Designing a minibinder against the immunity protein Imm1

The target is the immunity protein Imm1 from Microlunatus parietis, or possibly one domain of it. The site is a patch of strands bordered by loops, offering exposed backbone, hydrophobic side chains and charges of both signs.

Target sequence: MVEAWWQHGAASILSTAGDVDTMIDSMVRSGADYSVASLTCPDRPTLPSGLPDHELRIAALCTRGGILYGGPADGEDGTWYAVGTLADEPPVEYFHLGKDEEWPADSLVPIDLVRAAVKDFMINGGERPTGVEWRPWPG

Starting binder, 70 residues: GEVELVREATLRDEDGRVRMRVFEYRDGDDYYYRVILYDDDGNVSYVRTRRASSNSWDTYLLKRILNYYN

Predicted complex (target, then binder):
Amino acid sequence: MVEAWWQHGAASILSTAGDVDTMIDSMVRSGADYSVASLTCPDRPTLPSGLPDHELRIAALCTRGGILYGGPADGEDGTWYAVGTLADEPPVEYFHLGKDEEWPADSLVPIDLVRAAVKDFMINGGERPTGVEWRPWPG
Amino acid sequence: GEVELVREATLRDEDGRVRMRVFEYRDGDDYYYRVILYDDDGNVSYVRTRRASSNSWDTYLLKRILNYYN
């Protein structure tokens, strides 16, 4: 089960692949101000700071988006983004709860990769998704 | 070079009590990020400082907090 924060008020709770698609479709319909979602598996531990030990952060706007994972992967603790496959397209401006977020210029992927990554994250209990190439987040 | 405070953020609970402070320091070309946590009585319960060149998840979280509040 995944808890997703992309709008005010309450988290979306994701338990099925259909829940993932419904949420992403809702994000796209809601427009740019709601184009970023913060996803966690609530059963996982927290850091000493009380913050989550992992996060899948996604962007979804129109037919495109981005994927960011923070937490343990490949035997290390890190922050990575999925390498974009849409290098010739103009940059997309994303917002989380109306606040702009900078994403790497080379992070643009088709939205179907975003859907797949969230489904993989949900099935694997919050592990970094497979099926994309990961690059360290630029500091 | 002297260490310079670049950015800071203070996070409070619903009662207005300070729970977390986050700092970004610069020492020459190096950046450092510091977090301080406070318990229910207002005492410091946790302190950690990390170099910005670390790509660790907790360093990213501190940068995101600073970006949100600045």

All the structures and binding outcomes here are computed, and none has been measured.

The binder meets the site mainly through its helix, where Trp57 lies against target Asp53, His54, Glu55, Gly70 and Gly71, with binder Tyr60, Leu61, Arg64 and Tyr68 following along the same face. Each step modifies the parent, the best design so far, and its changes are carried forward only if the variant ranks higher.

Step 1 changes Arg64 to Ser in the binder helix, and the variant ranks lower. The arginine forms a salt bridge with target Glu55 and rests against target Arg57 despite their like charges. Serine has neither the reach nor the charge to do this, which may be why the variant cannot be placed reliably.

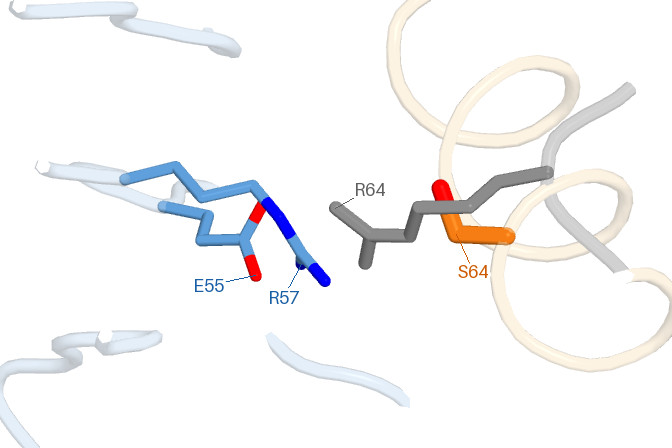
Arg64 to Ser beside target Glu55 and Arg57, with the old side chain gray, the new one orange and target residues blue. Throughout, dashed lines are the polar contacts of just the one model drawn; the text follows the consensus of the predictions, so the two can differ.

Step 2 combines Asn55 to Arg, Trp57 to Asp and Arg64 to Gly, and is predicted to be deleterious. In the parent, loop residue Asn55 pairs its backbone with target Thr79, while Trp57 hydrogen bonds to the backbone of target Pro52. No convincing complex emerges. Losing the indole and the salt bridge could both matter, but the effects cannot be separated.

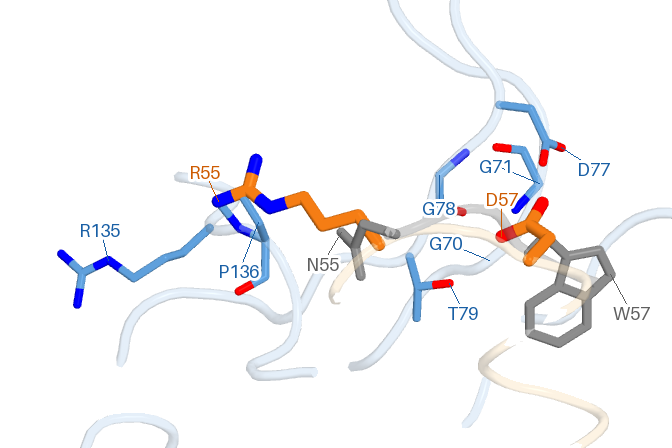
Trp57 to Asp and Asn55 to Arg, laid onto the parent's pose, near target Gly70, Gly71, Asp77 and Thr79.

Step 3 changes Arg48 to Glu, Arg50 to Glu and Asp58 to Glu, and the modelled interaction gets much stronger. On the binder helix, Asp58 sits near the like charge of target Asp77, whereas the longer Glu58 reaches target Leu47 and hydrogen bonds to target Ser49. Binder Met20, Tyr46 and Leu61 also gain contacts with that target loop. Of the binder's strand positions, 48 now just grazes target Ser49 and 50 still makes no lasting contact. Glu58 is the most visible explanation, though the shift in net charge may contribute. All three changes are kept.

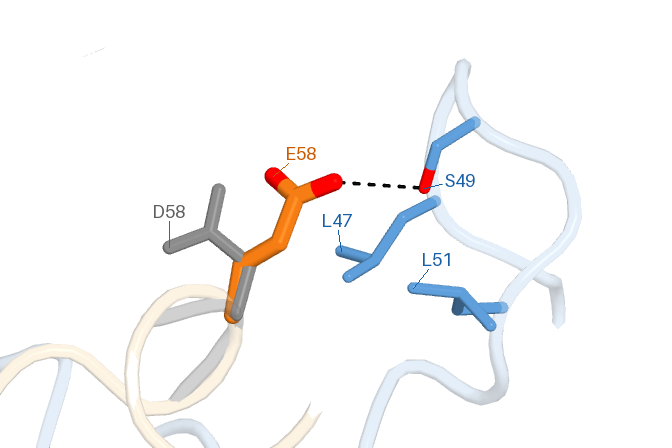
Asp58 to Glu beside target Leu47, Ser49 and Leu51.

With Ser54 to Tyr, Ser56 to His and Arg64 to Asp, step 4 ranks far lower. The binder's loop serines only brush the target, and the variant has no dependable pose. The larger rings may crowd the edge of the site, while Asp64 would put a negative charge opposite target Glu55.

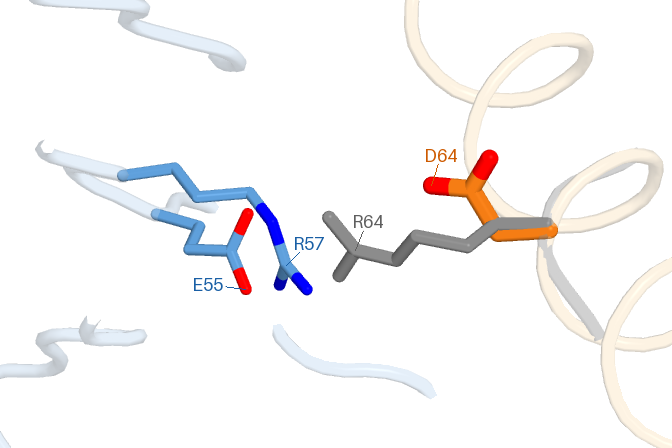
Arg64 to Asp, laid onto the parent's pose, with target Glu55 and Arg57.

Step 5, Ile65 to Val in the helix, is predicted to be harmful. Isoleucine just reaches target Leu51, and valine, a carbon smaller, loses that touch. Even this marginal hydrophobic contact seems to count.

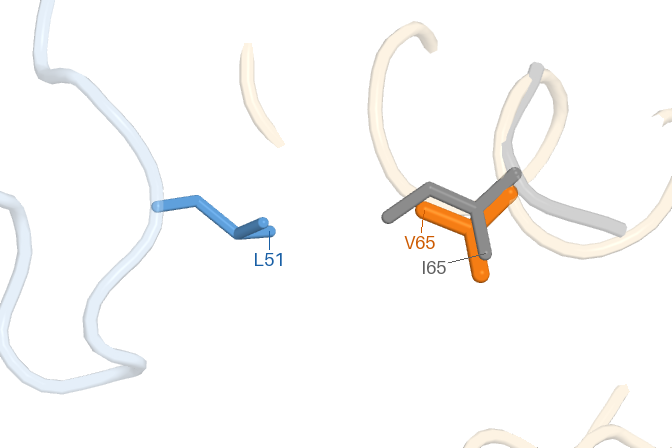
Ile65 to Val near target Leu51.

Step 6 changes Leu37 to Ser on the binder's third strand, and the modelled interface improves. Leucine simply leans on target Ser49, while serine hydrogen bonds to its backbone, and binder Val35 comes into contact too. A small hydroxyl probably suits this polar spot better than a bulky hydrocarbon. Ser37 joins the parent.

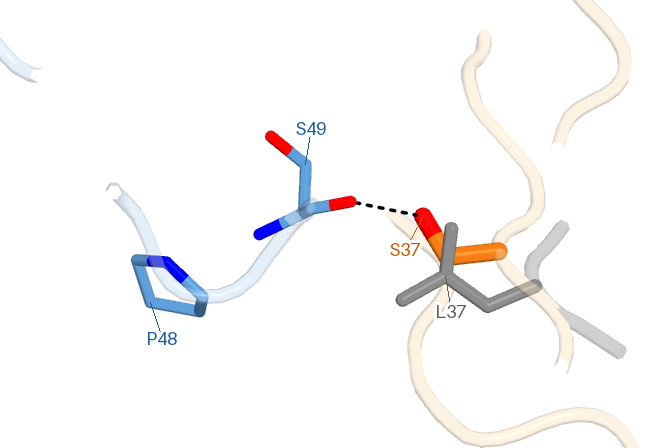
Leu37 to Ser beside target Pro48 and Ser49.

Step 7 brings together Trp57 to Asn, Tyr60 to Ser and Asn67 to Phe, and is predicted to be strongly deleterious. Binder Tyr60 normally lies against target Leu68, Thr79 and Trp137, whereas binder Asn67 only skims target Lys99. The variant finds no reliable placement, most plausibly because the helix loses two well-seated aromatic side chains.

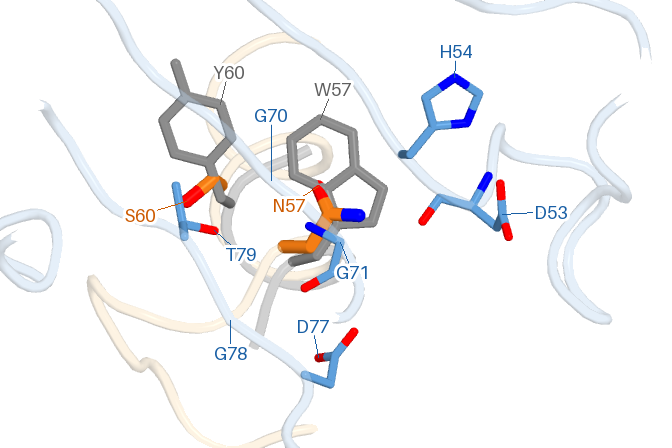
Trp57 to Asn and Tyr60 to Ser, laid onto the parent's pose, near target His54, Gly70, Gly71 and Thr79.

In step 8, Trp57 to Gln, the modelled interaction gets weaker. Glutamine keeps much of the packing but loses target Glu55 and the hydrogen bond to target Pro52. Binder Arg64 also swaps its salt bridge from target Glu55 to Glu101, and binder Ile65 leaves target Leu51. A flexible amide probably covers the target's glycines less well than a broad, flat indole.

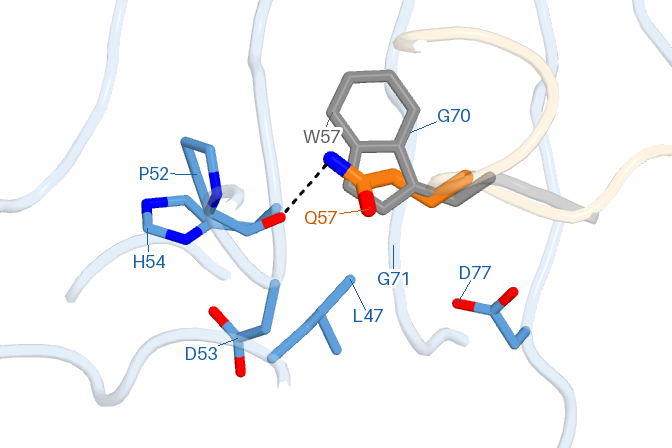
Trp57 to Gln among target Pro52, Asp53, His54, Gly70 and Gly71.

Step 9 changes Trp57 to Tyr, Leu61 to Arg and Leu62 to Ile, and the modelled interface deteriorates sharply. The new tyrosine and arginine both hydrogen bond to target backbone, but Ile62 falls away from target Leu51. The binder also loses its backbone pairing with target Thr79 and its salt bridge to target Glu55. Setting a charge against target Leu51 and Pro52 may add to the cost.

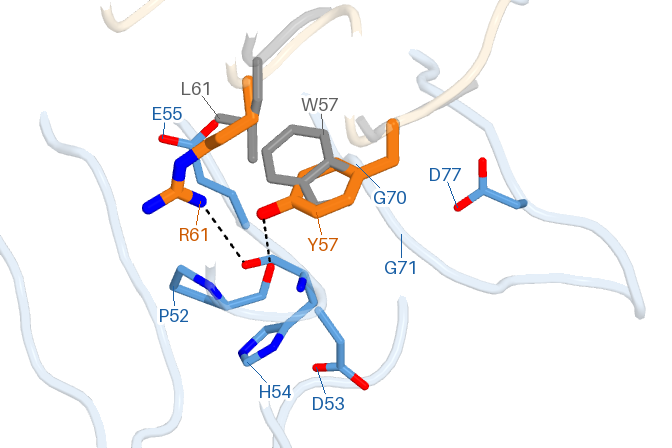
Trp57 to Tyr and Leu61 to Arg near target Pro52, His54 and Glu55.

Step 10, Asn55 to Arg, is predicted to be neutral, so the parent stays. This binder loop residue gives up its pairing with target Thr79 for a hydrogen bond to the backbone of target Trp137, while binder Val35 and Tyr60 lose some packing. The gain and losses appear to balance.

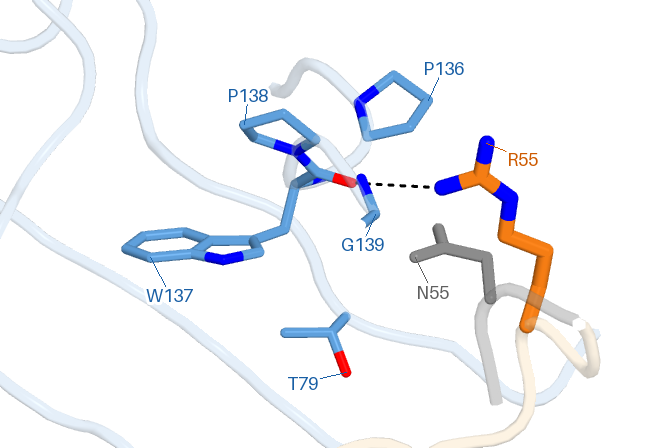
Asn55 to Arg near target Thr79, Pro136 and Trp137.

Met20 to Phe, Glu58 to Arg and Ile65 to Val make up step 11, which ranks far lower. Arg58 gains a salt bridge with target Asp77 but forfeits the hydrogen bond to target Ser49. On the binder's second strand, Phe20 keeps target Leu51 and trades Ser49 for Gly50, while Val65 again loses target Leu51. The new charge pair apparently cannot offset a looser hold on this loop.

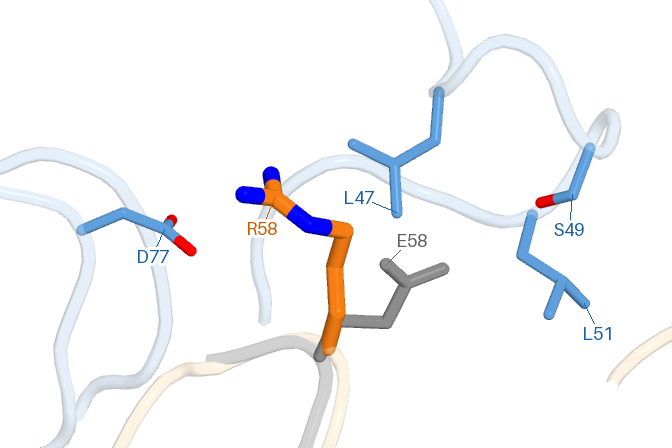
Glu58 to Arg with target Leu47, Ser49, Leu51 and Asp77.

Step 12 changes Asp41 to Asn, Val47 to Asp and Tyr68 to Trp, and is predicted to be beneficial. At the end of the binder helix, Trp68 retains tyrosine's packing and backbone hydrogen bond with target Lys99 and extends onto target Leu97, although binder Val35 and Ile65 lose their contacts. Binder positions 41 and 47, in a loop and a strand, have no stable target partner before or after. The larger ring is therefore the likeliest cause, though it is not tested alone. All three changes go forward.

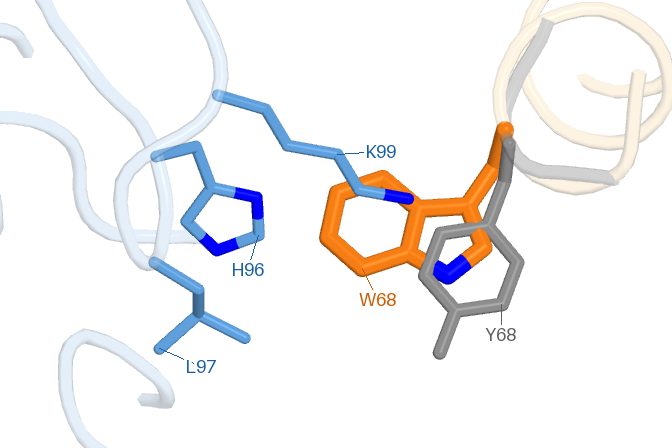
Tyr68 to Trp beside target His96, Leu97 and Lys99.

After Thr10 to Ile, Tyr60 to Thr and Trp68 to Phe in step 13, the modelled interaction gets much weaker. Binder position 10 lies off the interface. Thr60 loses target Leu68 and Trp137 and scarcely reaches Thr79, while Phe68 keeps target Leu97 but lets go of Lys99. Binder Glu58 also loses its hydrogen bond. Shrinking both aromatic residues probably leaves the helix poorly supported.

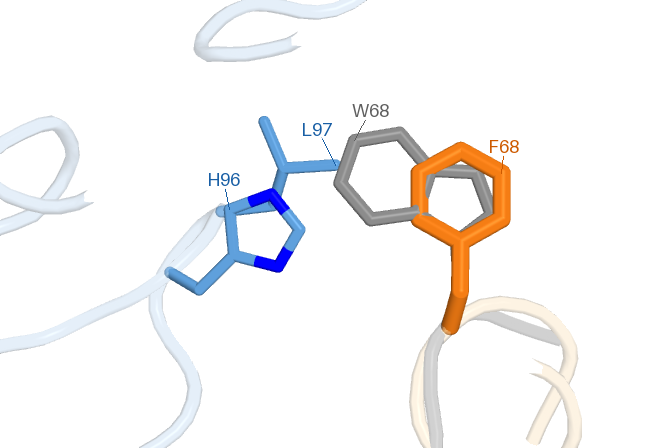
Trp68 to Phe near target His96 and Leu97, with the parent laid onto the new pose.

Step 14 tries Trp57 to Tyr alone, and it ranks lower. Tyrosine covers the same target residues, but hydrogen bonds to target Glu55 in place of the Pro52 backbone. Binder Glu58 loses its bond to target Ser49, and both it and binder Leu62 leave target Leu51. The shape of the indole and the position of its NH seem to matter beyond aromatic character.

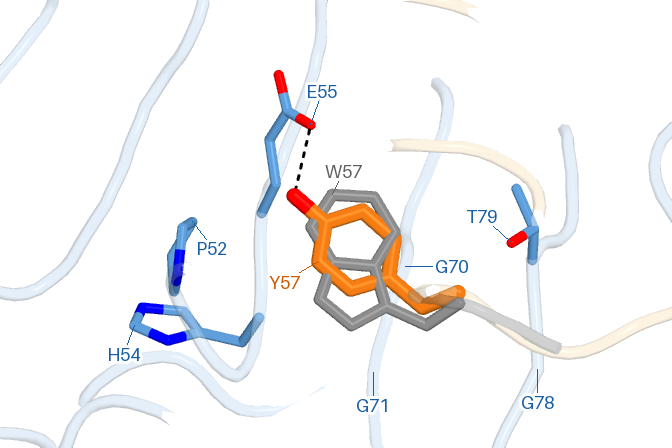
Trp57 to Tyr among target Pro52, Glu55, Gly70 and Gly71.

Step 15 tries Tyr60 to Thr alone, and the modelled interface deteriorates badly. Threonine still meets target Thr79 but cannot span to target Leu68 and Trp137, and binder Asn55, Glu58 and Arg64 each lose a contact. This suggests that the ring both covers a hydrophobic patch and steadies its neighbours.

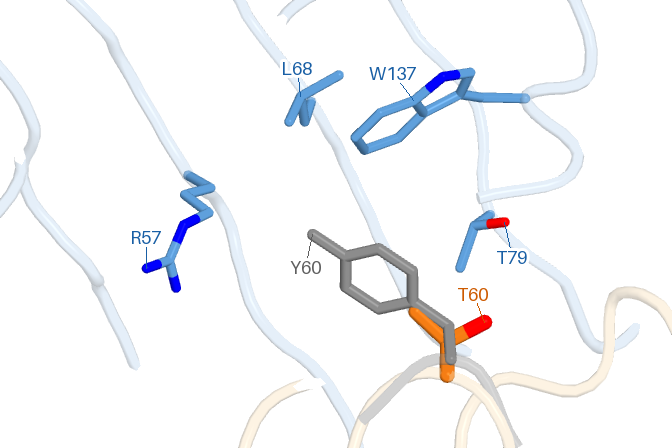
Tyr60 to Thr with target Arg57, Leu68, Thr79 and Trp137.

Step 16 combines Asn55 to Gln, Trp57 to Tyr and Leu61 to Trp, and is predicted to be very harmful. Gln55 replaces the pairing to target Thr79 with glancing contacts. Tyr57 packs widely and Trp61 spreads onto target Glu55, while binder Arg64 turns from Glu55 to target Glu101. The extra bulk may displace that salt bridge, but the contacts do not readily explain so large a drop.

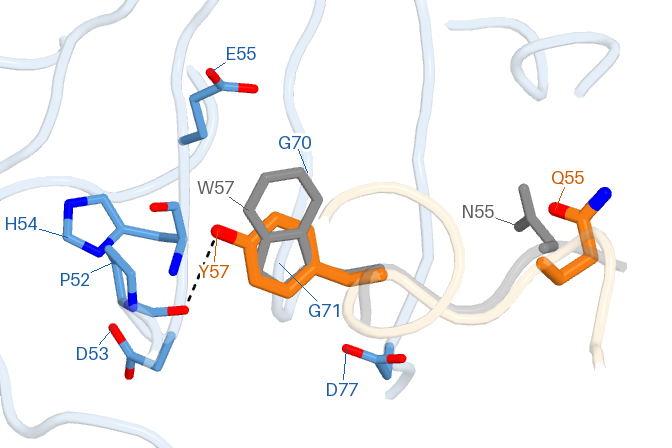
Trp57 to Tyr and Asn55 to Gln near target Pro52, His54, Glu55 and Asp77.

In step 17, with Trp57 to Tyr, Leu62 to Val and Trp68 to Phe, the modelled interaction gets far weaker. Tyr57 bonds to target Glu55 and Thr79 but not Pro52, Val62 falls short of target Leu51, and Phe68 retains only packing against target Lys99. Each side chain is smaller than before, and the losses probably accumulate along the helix.

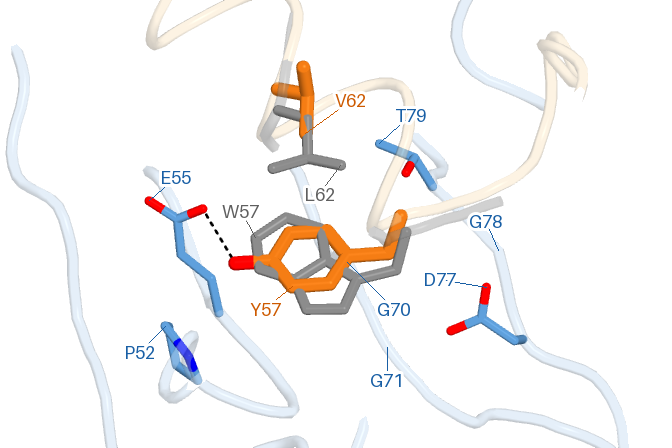
Trp57 to Tyr and Leu62 to Val with target Pro52, Glu55, Asp77 and Thr79.

Step 18 changes Ser37 to Val, Tyr60 to Ser and Trp68 to Phe, and the variant ranks lower. Val37 touches target Ser49 without the hydrogen bond, and Ser60 leaves the hydrophobic patch to bond with target Glu55 and Arg57. The whole binder shifts, carrying Phe68 to target Trp5 and Gly9, so the new contacts say little about each change in the original pose.

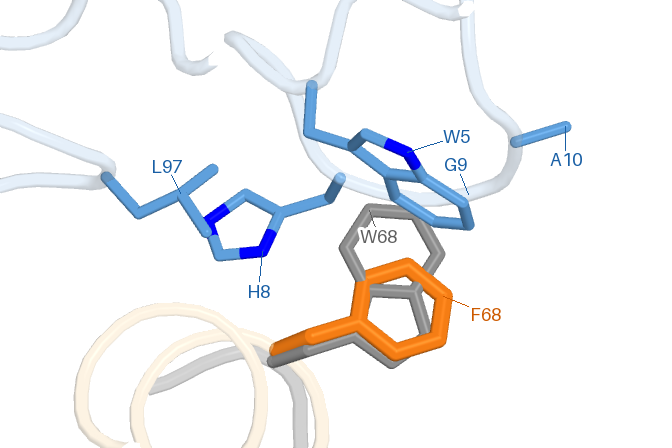
Trp68 to Phe near target Trp5, Gly9 and Leu97, with the parent laid onto the new pose.

The best design overall comes from step 12 and ranks far higher than the start, with a confidently predicted interface. It carries Leu37 to Ser, Asp41 to Asn, Val47 to Asp, Arg48 to Glu, Arg50 to Glu, Asp58 to Glu and Tyr68 to Trp.

Final binder: GEVELVREATLRDEDGRVRMRVFEYRDGDDYYYRVISYDDNGNVSYDETERASSNSWETYLLKRILNWYN

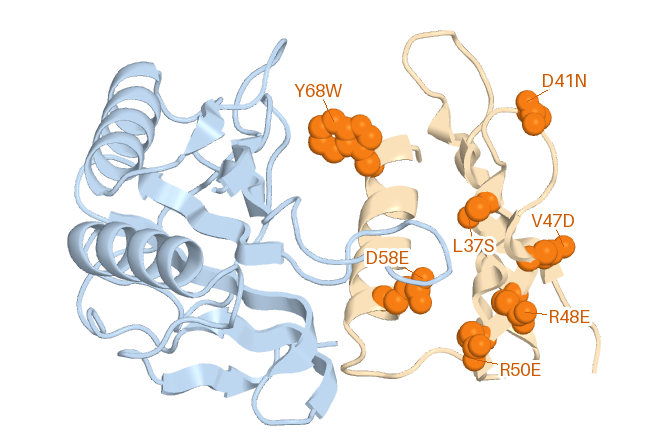
The final complex, with the target pale blue, the binder pale orange and side chains that differ from the start as orange spheres.

The predictions favor a binder helix anchored by Trp57, lying over target Gly70 and Gly71 and bonding to the target's Pro52 backbone, and by Tyr60, covering target Leu68 and Trp137. They also favor the long, positive Arg64 opposite target Glu55. The target loop from Leu47 to Pro52 is best met by aliphatic side chains around its Leu51, such as binder Met20, Leu61 and Leu62, and by hydrogen bonds to its Ser49 from binder Ser37 and Glu58. Binder Trp68 extends the interface to target Leu97 and Lys99, although its benefit, like that of Glu58, is inferred from combined changes.

Binder position 55 tolerates arginine, but the predictions argue against replacing Trp57, even with tyrosine, and against shortening binder residues 60, 64 or 65. They also give no support to trading the existing fit for new salt bridges to target Asp77 or Glu101.